# Fitting an antibody to an arginine-rich surface

The surface this antibody Fv covers is a patch of helices and loops, studded with arginines, on a helix-turn-helix transcriptional regulator from Actinomycetota. All structures and binding effects here were computed, not measured, and may be mistaken.

Target: MNTRVVYEVRRGGDMGAAVAAARRDRGLTQAELAEQLGIDRGYLAAIETGRTNRLIEHLLRALRRLGADVTVTWPAAPSAGASRVDR

Starting binder: VH: QVQLQESGPGLVKPSETLSLTCAVSGYPMNSDYLYGWIRQPPGKGLEWIGSIDIKGNTWYNPSLKSRVTISVDTSKNQFSLKLSSVTAADTAVYYCAGLDLDEDGFDNWGQGTLVTVSS VL: QSVLTQPPSVSAAPGQKVTISCSGSSSNIGIFDVSWYQQLPGTAPKLLIYDNNQRPSGIPDRFSGSKSGTSATLGITGLQTGDEADYYCGTHDLGDNAVFGGGTKLEIK

Predicted complex (target, then binder):
């Protein structure tokens, strides 16, 4: 039985916060995730800090006006007692 | 009751840096807004210079990007503009404004400050 | 050289109506919502319309907006001498730029 984290998204920056939380749950540093995605580490850091764009904000606003809830979900951390620090 | 007010020198010499501050009052700066700079040369239209969020992420007009720095200080409820290497073409009224991310519109503007670039 | 094209001027008599066009492209108005700004002589711009057709509190319903395809239109009915101003459309583009039209001067004759 897999417990899932559910993260509510209201603004585009919440998408990036969800990335950071999911990354930490997997024990990955920003450098490690950026390498796996083939992107610049600084770009990932900006996303996780809440950098957004007009298209994402526009889509989220449209969904809210339609009464939709937007969430990101992922499997809970394998080591619930272990602490991870963003490096 | 959010109010924005520009401050800074009204006269800047060519090749120097134009430096302005926008003070936000009536409400703390927050993540529902981007805080922007827009200028208007005398008798001309509006030109967006750039914007900043409360976490320091910036967006710059590509035509100005090499000369523009926008900064934020949330503890002072202020954000700022620096435009380097100015020429007479940078003479304009400079406005600060708040872009409401829910409305996607600049719903609050400072009164504007004229900056003249002259020897 | 504004990204969004507006007529340089329009004119009408008090009590009449006028429309102001704003022409963009598939990478700006075709995707993103349009705002309109009123700039009275000697003052800062003021948000008049957001989300293509919504009025902020305090804006009378004789101001209206619409959007079709890559173009937007501001409508003003019951023209008053106090409506004499410059009007700008604005939106965003796929590069995350805020973009404005060149402005339209409304003259009340």
């Amino acid at each position: 039985m897999n417990t899932r984290v559910v993260y509510e998204v209201r603004r585009g920056g919440d998408m990036g916060a969800a990335v950071a939380a999911a990354r930490r749950d997997r024990g990955l540093t920003q450098a490690e995730l950026a390498e796996q995605l083939g992107i610049d580490r600084g770009y990932l850091a900006a996303i996780e800090t809440g950098r957004t764009n007009r298209l994402i904000e526009h889509l989220l606003r449209a969904l809210r006006r339609l009464g939709a809830d937007v969430t990101v979900t992922w499997p809970a951390a394998p080591s619930a007692g272990a602490s991870r620090v963003d490096r | 009751q959010v109010q924005l007010q520009e401050s800074g020198p009204g006269l800047v010499k060519p090749s120097e840096t134009l430096s302005l501050t926008c003070a936000v009052s009536g409400y703390p700066m927050n993540s529902d807004y981007l805080y922007g700079w827009i200028r208007q040369p005398p008798g001309k239209g509006l030109e967006w210079i750039g914007s900043i969020d409360i976490k320091g992420n910036t967006w710059y007009n590509p035509s100005l990007k090499s000369r523009v720095t926008i900064s934020v200080d949330t503890s002072k409820n202020q954000f700022s503009l620096k435009l380097s290497s100015v020429t007479a073409a940078d003479t304009a009224v400079y406005y600060c404004a708040g872009l409401d991310l829910d409305e996607d519109g600049f719903d609050n503007w400072g009164q504007g400050t004229l900056v003249t670039v002259s020897s | 050289q504004s990204v969004l094209t507006q007529p340089p001027s329009v004119s009408a008599a008090p009590g009449q109506k006028v429309t102001i066009s704003c022409s963009g492209s598939s990478s700006n108005i075709g995707i993103f919502d349009v705002s309109w700004y009123q700039q009275l002589p000697g003052t800062a711009p003021k948000l008049l319309i957001y989300d293509n057709n919504q009025r902020p509190s305090g804006i009378p319903d004789r101001f209206s907006g619409s959007k079709s395809g890559t173009s937007a239109t501001l409508g003003i009915t019951g023209l008053q001498t106090g409506d004499e101003a410059d009007y700008y459309c604005g939106t965003h583009d796929l590069g995350d730029n805020a973009v404005f039209g060149g402005g339209t001067k409304l003259e009340i004759k």

Numbering is sequential along each chain. Binder residues are marked VH or VL, and unmarked residues belong to the target. Each step modified the incumbent, the best design so far.

## 1. VL I31T/D33E

The backbone of VL I31 hydrogen-bonded to target H58, and VL D33 formed a salt bridge with R61. For binding, VL I31T/D33E was predicted to be inconsequential, so the incumbent stayed. The threonine only grazed H58, but the glutamate kept the bridge, probably the more important contact.

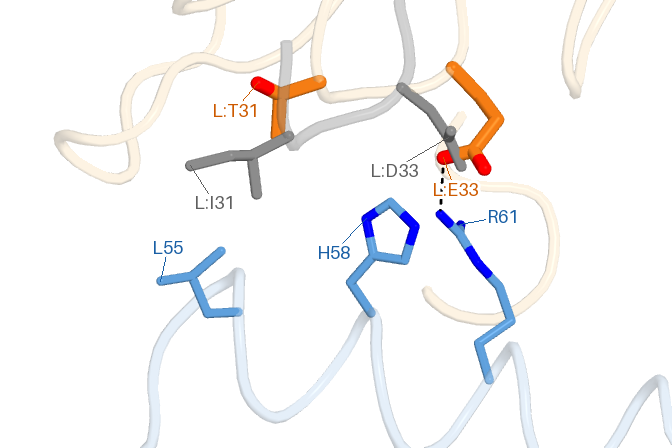
VL I31T/D33E beside target L55, H58 and R61, with old side chains gray, new ones orange and target residues blue. Throughout, dashed lines are the polar contacts of just the one model drawn; the text follows the consensus of the predictions, so the two can differ.

## 2. VH D32E/D104H

VH D32 paired with target R11, while VH D104 brushed R54 and R61. VH D32E/D104H was flagged as a possible affinity loss and dropped. The complex could not be modelled reliably. Removing an acid near arginines may have hurt, though the replacements were not tested separately.

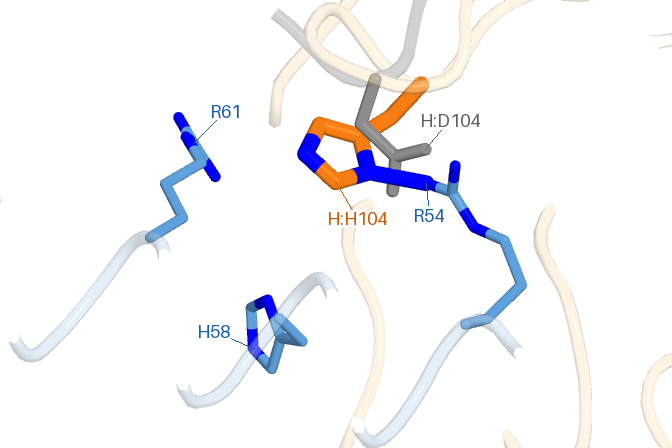
VH D104H with target R54, H58 and R61.

## 3. VH L34I/N57F

VH L34 lightly touched target R54, and VH N57 rested against R51. After VH L34I/N57F, the binder was predicted to bind far more tightly and became the incumbent. The isoleucine remained marginal, while the phenylalanine spread across A46, T49, G50 and R51. A flat ring plausibly suited these small residues, although neighboring CDR-H2 contacts were lost and neither replacement was isolated.

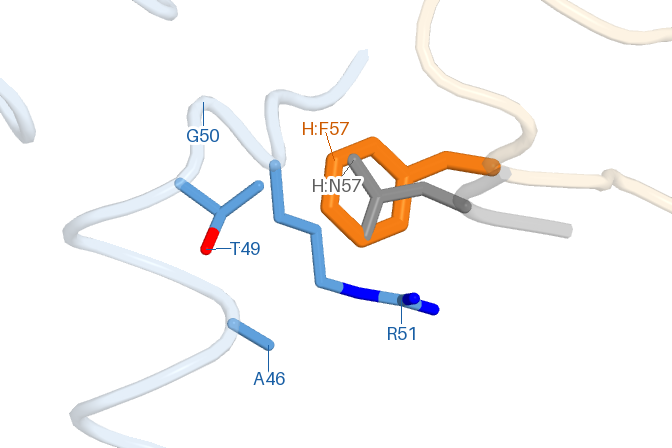
VH N57F with target A46, T49, G50 and R51.

## 4. VH D102Y

In CDR-H3, VH D102 formed salt bridges with target R11 and R64. Compared with the incumbent, VH D102Y produced much looser predicted binding and was discarded. No dependable structure emerged. Presumably a bulky, neutral ring could not stand in for an acid between arginines.

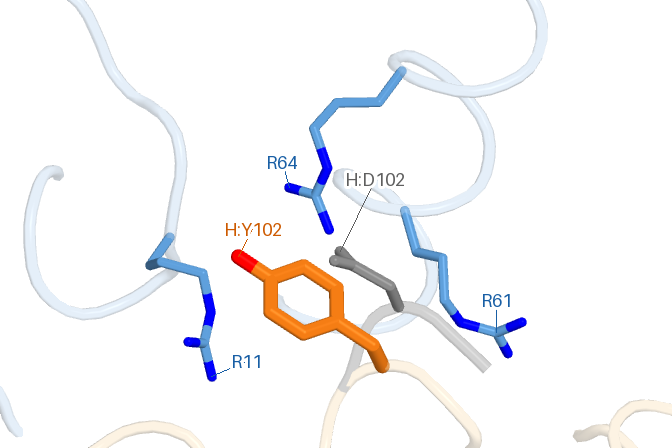
VH D102Y with target R11, R61 and R64.

## 5. VL D33Y

VL D33 still paired with target R61. VL D33Y was predicted to harm binding and was not kept. The tyrosine lay against H58 and R61 and hydrogen-bonded to the latter, while VL I31 lost its bond to H58. The new contacts apparently did not repay the missing charge.

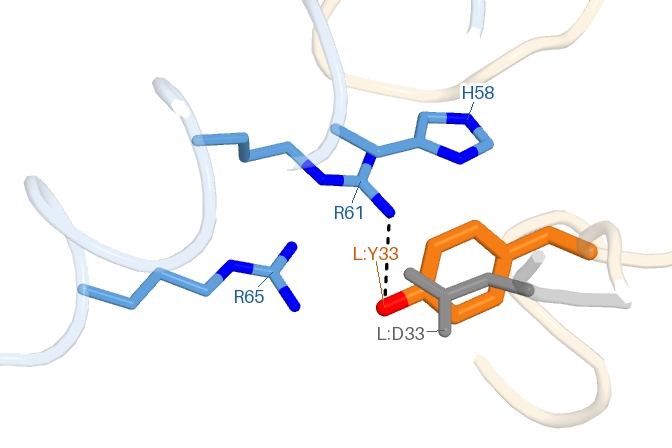
VL D33Y with target H58, R61 and R65.

## 6. VH S31D/E103I and VL A98S

VH S31 skimmed target R10 and R11, VH E103 skimmed R61, and VL A98 made no lasting contact. VH S31D/E103I with VL A98S was flagged as a possible affinity gain and carried forward. The aspartate formed a salt bridge with R10 and a backbone hydrogen bond to R11, while the other positions stayed peripheral. That suggested the new acid helped, without separating its contribution.

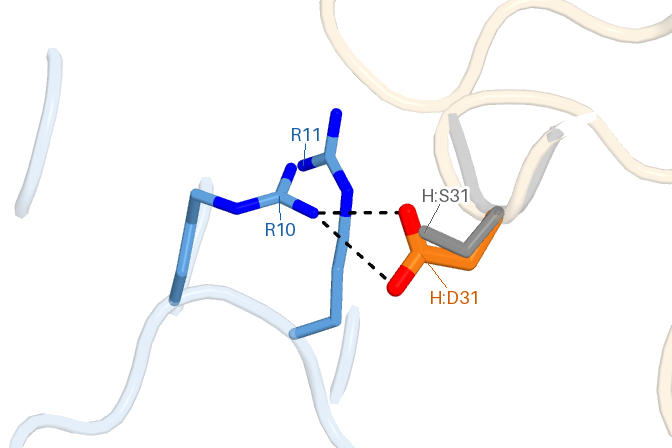
VH S31D with target R10 and R11.

## 7. VL D51G/D93N

VL D51 bridged target R61 and R65, and VL D93 just reached R54. After VL D51G/D93N, the binder was expected to bind far more loosely, so the incumbent held. Neither new residue kept a stable contact. Losing the salt bridges was the likeliest cause, though both replacements removed negative charge.

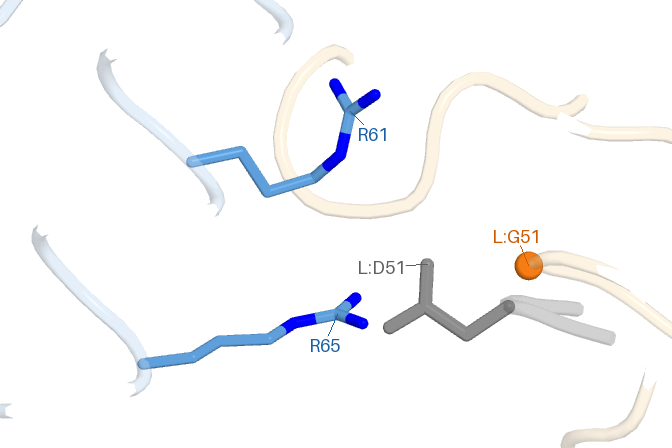
VL D51G with target R61 and R65.

## 8. VH D102E and VL D51Y

VH D102 engaged target R11 and R64, and VL D51 engaged R61 and R65. Against the incumbent, VH D102E with VL D51Y produced looser predicted binding and was set aside. The glutamate preserved its salt bridges, whereas the tyrosine merely leaned on its arginines. Lost charge at VL 51 again seemed the likelier culprit.

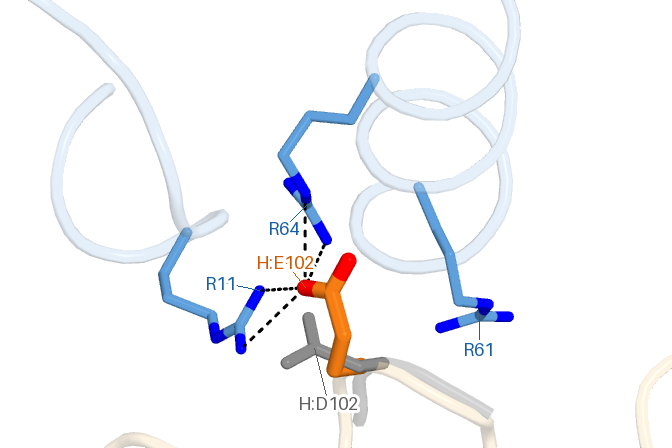
VH D102E with target R11, R61 and R64.

## 9. VH D104E

By now VH D104 lay against target R61 in a salt bridge. VH D104E was computed to benefit binding and joined the incumbent. The glutamate kept that bridge and also nestled against H58, hydrogen-bonding to it. The extra methylene probably supplied reach without sacrificing charge.

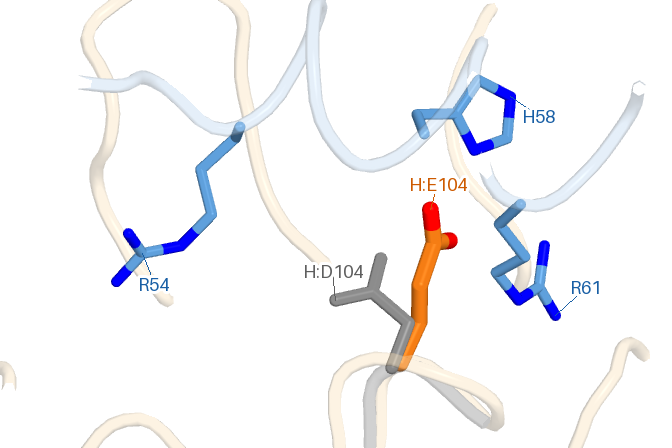
VH D104E with target R54, H58 and R61.

## 10. VH D102W and VL D51S

VH D102 held target R11 and R64 by charge and R61 and R65 through backbone hydrogen bonds, while VL D51 paired with R61 and R65. VH D102W with VL D51S was flagged for a large predicted affinity loss and rejected. No trustworthy binding arrangement was found. Neutralizing both positions probably left the arginine cluster short of partners.

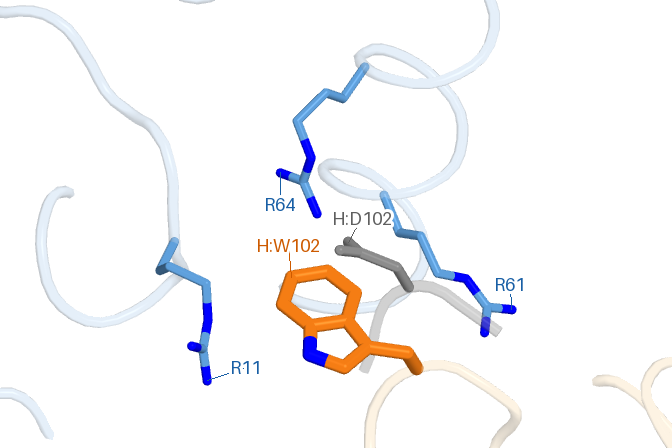
VH D102W with target R11, R61 and R64.

## 11. VH D102E and VL I31T

VH D102 had those same contacts, and the VL I31 backbone bonded to target H58. After VH D102E with VL I31T, the binder was expected to bind as before, and the incumbent remained. The backbone bonds survived, and the glutamate paired with R64 and R65 instead of R11 and R64. Either acid seemed acceptable, pointing further to VL D51Y as the problem in step 8.

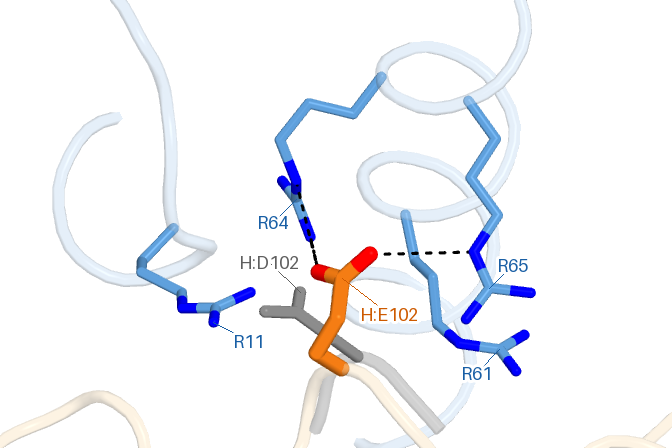
VH D102E with target R11, R61, R64 and R65.

## 12. VH W59E and VL H92T

VH W59 rested on target T52, and VL H92 had little contact with R54. Compared with the incumbent, VH W59E with VL H92T produced tighter predicted binding and took its place. The glutamate formed a salt bridge with R51. The threonine sat against R54 and hydrogen-bonded to it, and VH I34 and VL S98 also engaged that arginine. Either the new charge pair or a snugger R54 site could explain the gain.

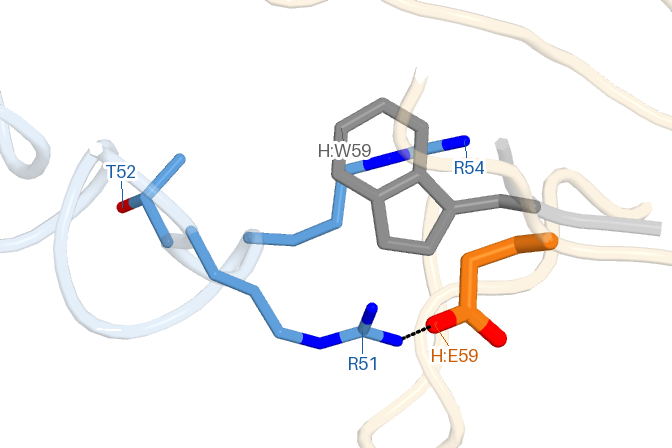
VH W59E with target R51, T52 and R54.

## 13. VH T58Q/E59V and VL T92Q

VH T58 grazed target R51, VH E59 paired with it, and VL T92 held R54. For binding, VH T58Q/E59V with VL T92Q was modelled as inconsequential and was not adopted. Both VH positions lost touch with the target, but VL Q92 kept a hydrogen bond to R54, and VH S51 added another. The R51 bridge thus looked dispensable, at least in this combination.

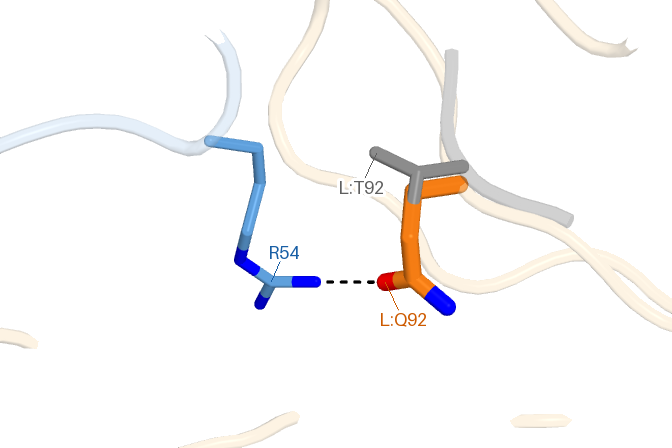
VL T92Q with target R54.

## 14. VH T58S

VH T58 sat at the fringe of target R51. VH T58S was flagged as probably neutral for predicted affinity, leaving the incumbent unchanged. The serine was equally peripheral, so the missing methyl group had presumably contributed little.

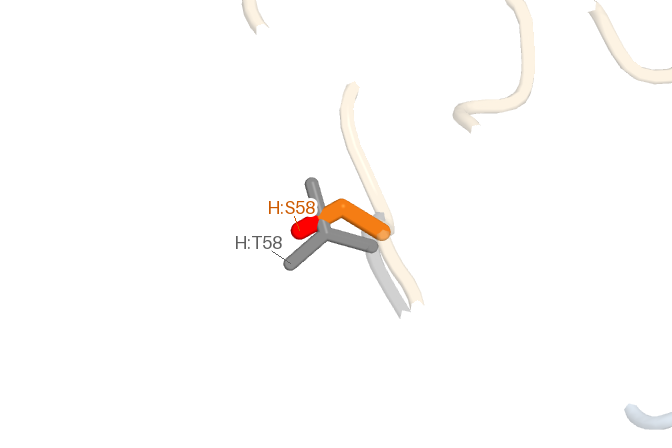
VH T58S, with no target residue close enough to draw.

## 15. VL I31R

VL I31 bonded to target H58 through its backbone. After VL I31R, the binder was predicted to bind more loosely, and the replacement was dropped. The arginine scarcely reached H58. Since threonine had lost that bond harmlessly in step 1, the likelier problem was a long, positive side chain near an arginine-rich surface.

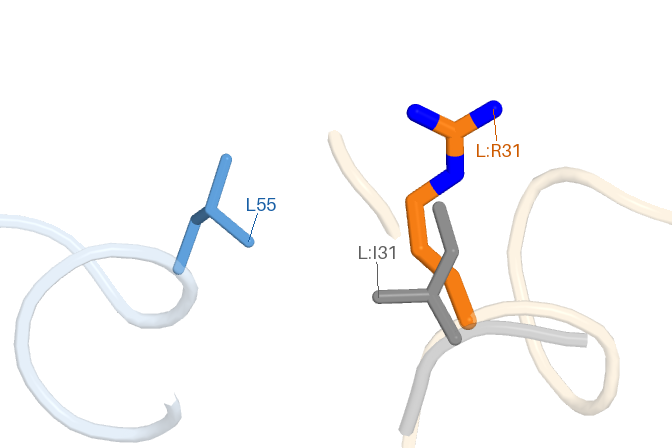
VL I31R with target L55.

## 16. VH F57M

VH F57 covered target A46, T49, G50 and R51. Relative to the incumbent, VH F57M produced far looser predicted binding and was discarded. Methionine retained only T49. Hydrophobicity alone was apparently insufficient, which supported a role for the broad, rigid ring in step 3.

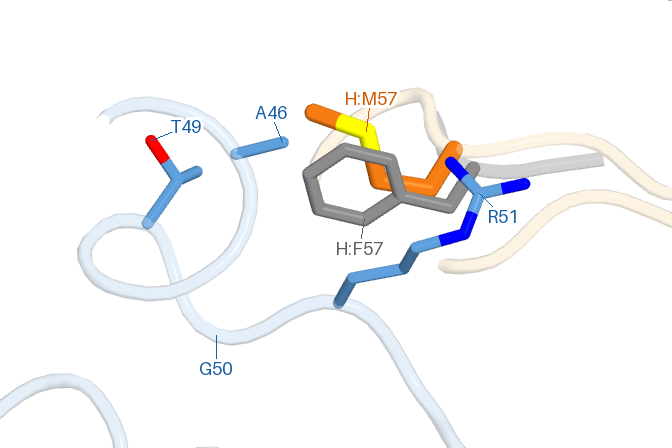
VH F57M with target A46, T49, G50 and R51.

## 17. VH D31W and VL D33E

VH D31 engaged target R10 and R11, and VL D33 paired with R61. VH D31W with VL D33E was predicted to be very harmful to binding, and the incumbent stood. The tryptophan left those arginines for G50. The glutamate kept R61 and gained H58, which VH E104 lost. Removing the VH acid probably mattered most, since VL D33E was tolerated in step 1, but competition for H58 may have contributed.

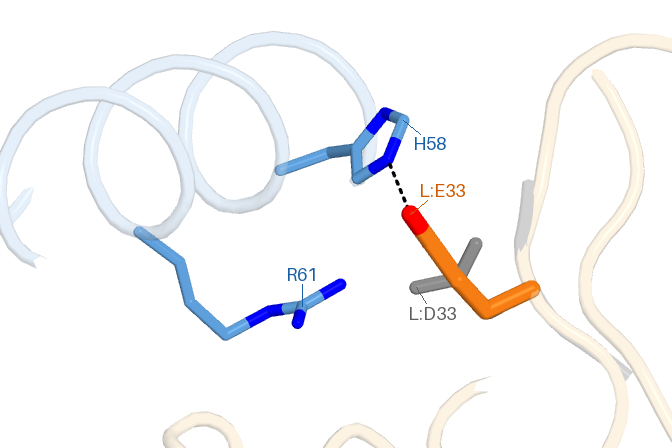
VL D33E with target H58 and R61.

## 18. VL I31T

The VL I31 backbone still bonded to target H58. Alone, VL I31T was flagged as making no real difference to predicted affinity and was not retained. The bond persisted, as one might expect of a backbone contact when the side chains are similarly shaped.

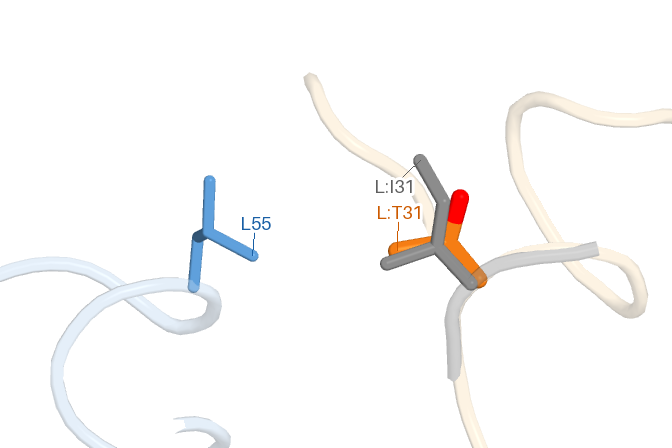
VL I31T with target L55.

## What this target wants

The best design came from step 12 and carried VH S31D/L34I/N57F/W59E/E103I/D104E and VL H92T/A98S. It was predicted to bind far better than the start, with a confidently modelled interface.

Final binder: VH: QVQLQESGPGLVKPSETLSLTCAVSGYPMNDDYIYGWIRQPPGKGLEWIGSIDIKGFTEYNPSLKSRVTISVDTSKNQFSLKLSSVTAADTAVYYCAGLDLDIEGFDNWGQGTLVTVSS VL: QSVLTQPPSVSAAPGQKVTISCSGSSSNIGIFDVSWYQQLPGTAPKLLIYDNNQRPSGIPDRFSGSKSGTSATLGITGLQTGDEADYYCGTTDLGDNSVFGGGTKLEIK

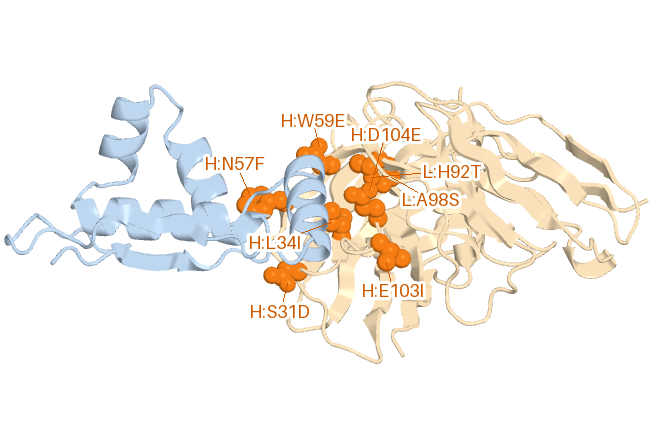
The final complex, with the target pale blue, the binder pale orange and side chains that differ from the start as orange spheres.

The predictions favor acids facing the target's arginines: VH D31 and D32 at R10 and R11, aspartate or glutamate at VH 102 near R64, and VL D33 and D51 at R61 and R65. At VH 104, they prefer glutamate, which reached both H58 and R61.

They also favor phenylalanine at VH 57 over target A46, T49, G50 and R51, and appear to favor a hydrogen-bonding side chain at VL 92 beside R54. VL F32, never varied, rested against R54, L55 and H58. VH 58 and 59 seem more forgiving, and VL 31 accepts isoleucine or threonine.

The modelled results argue against trading the central acids for neutral residues, even aromatics that offer new contacts, against arginine at VL 31, and against swapping the VH F57 ring for flexible methionine.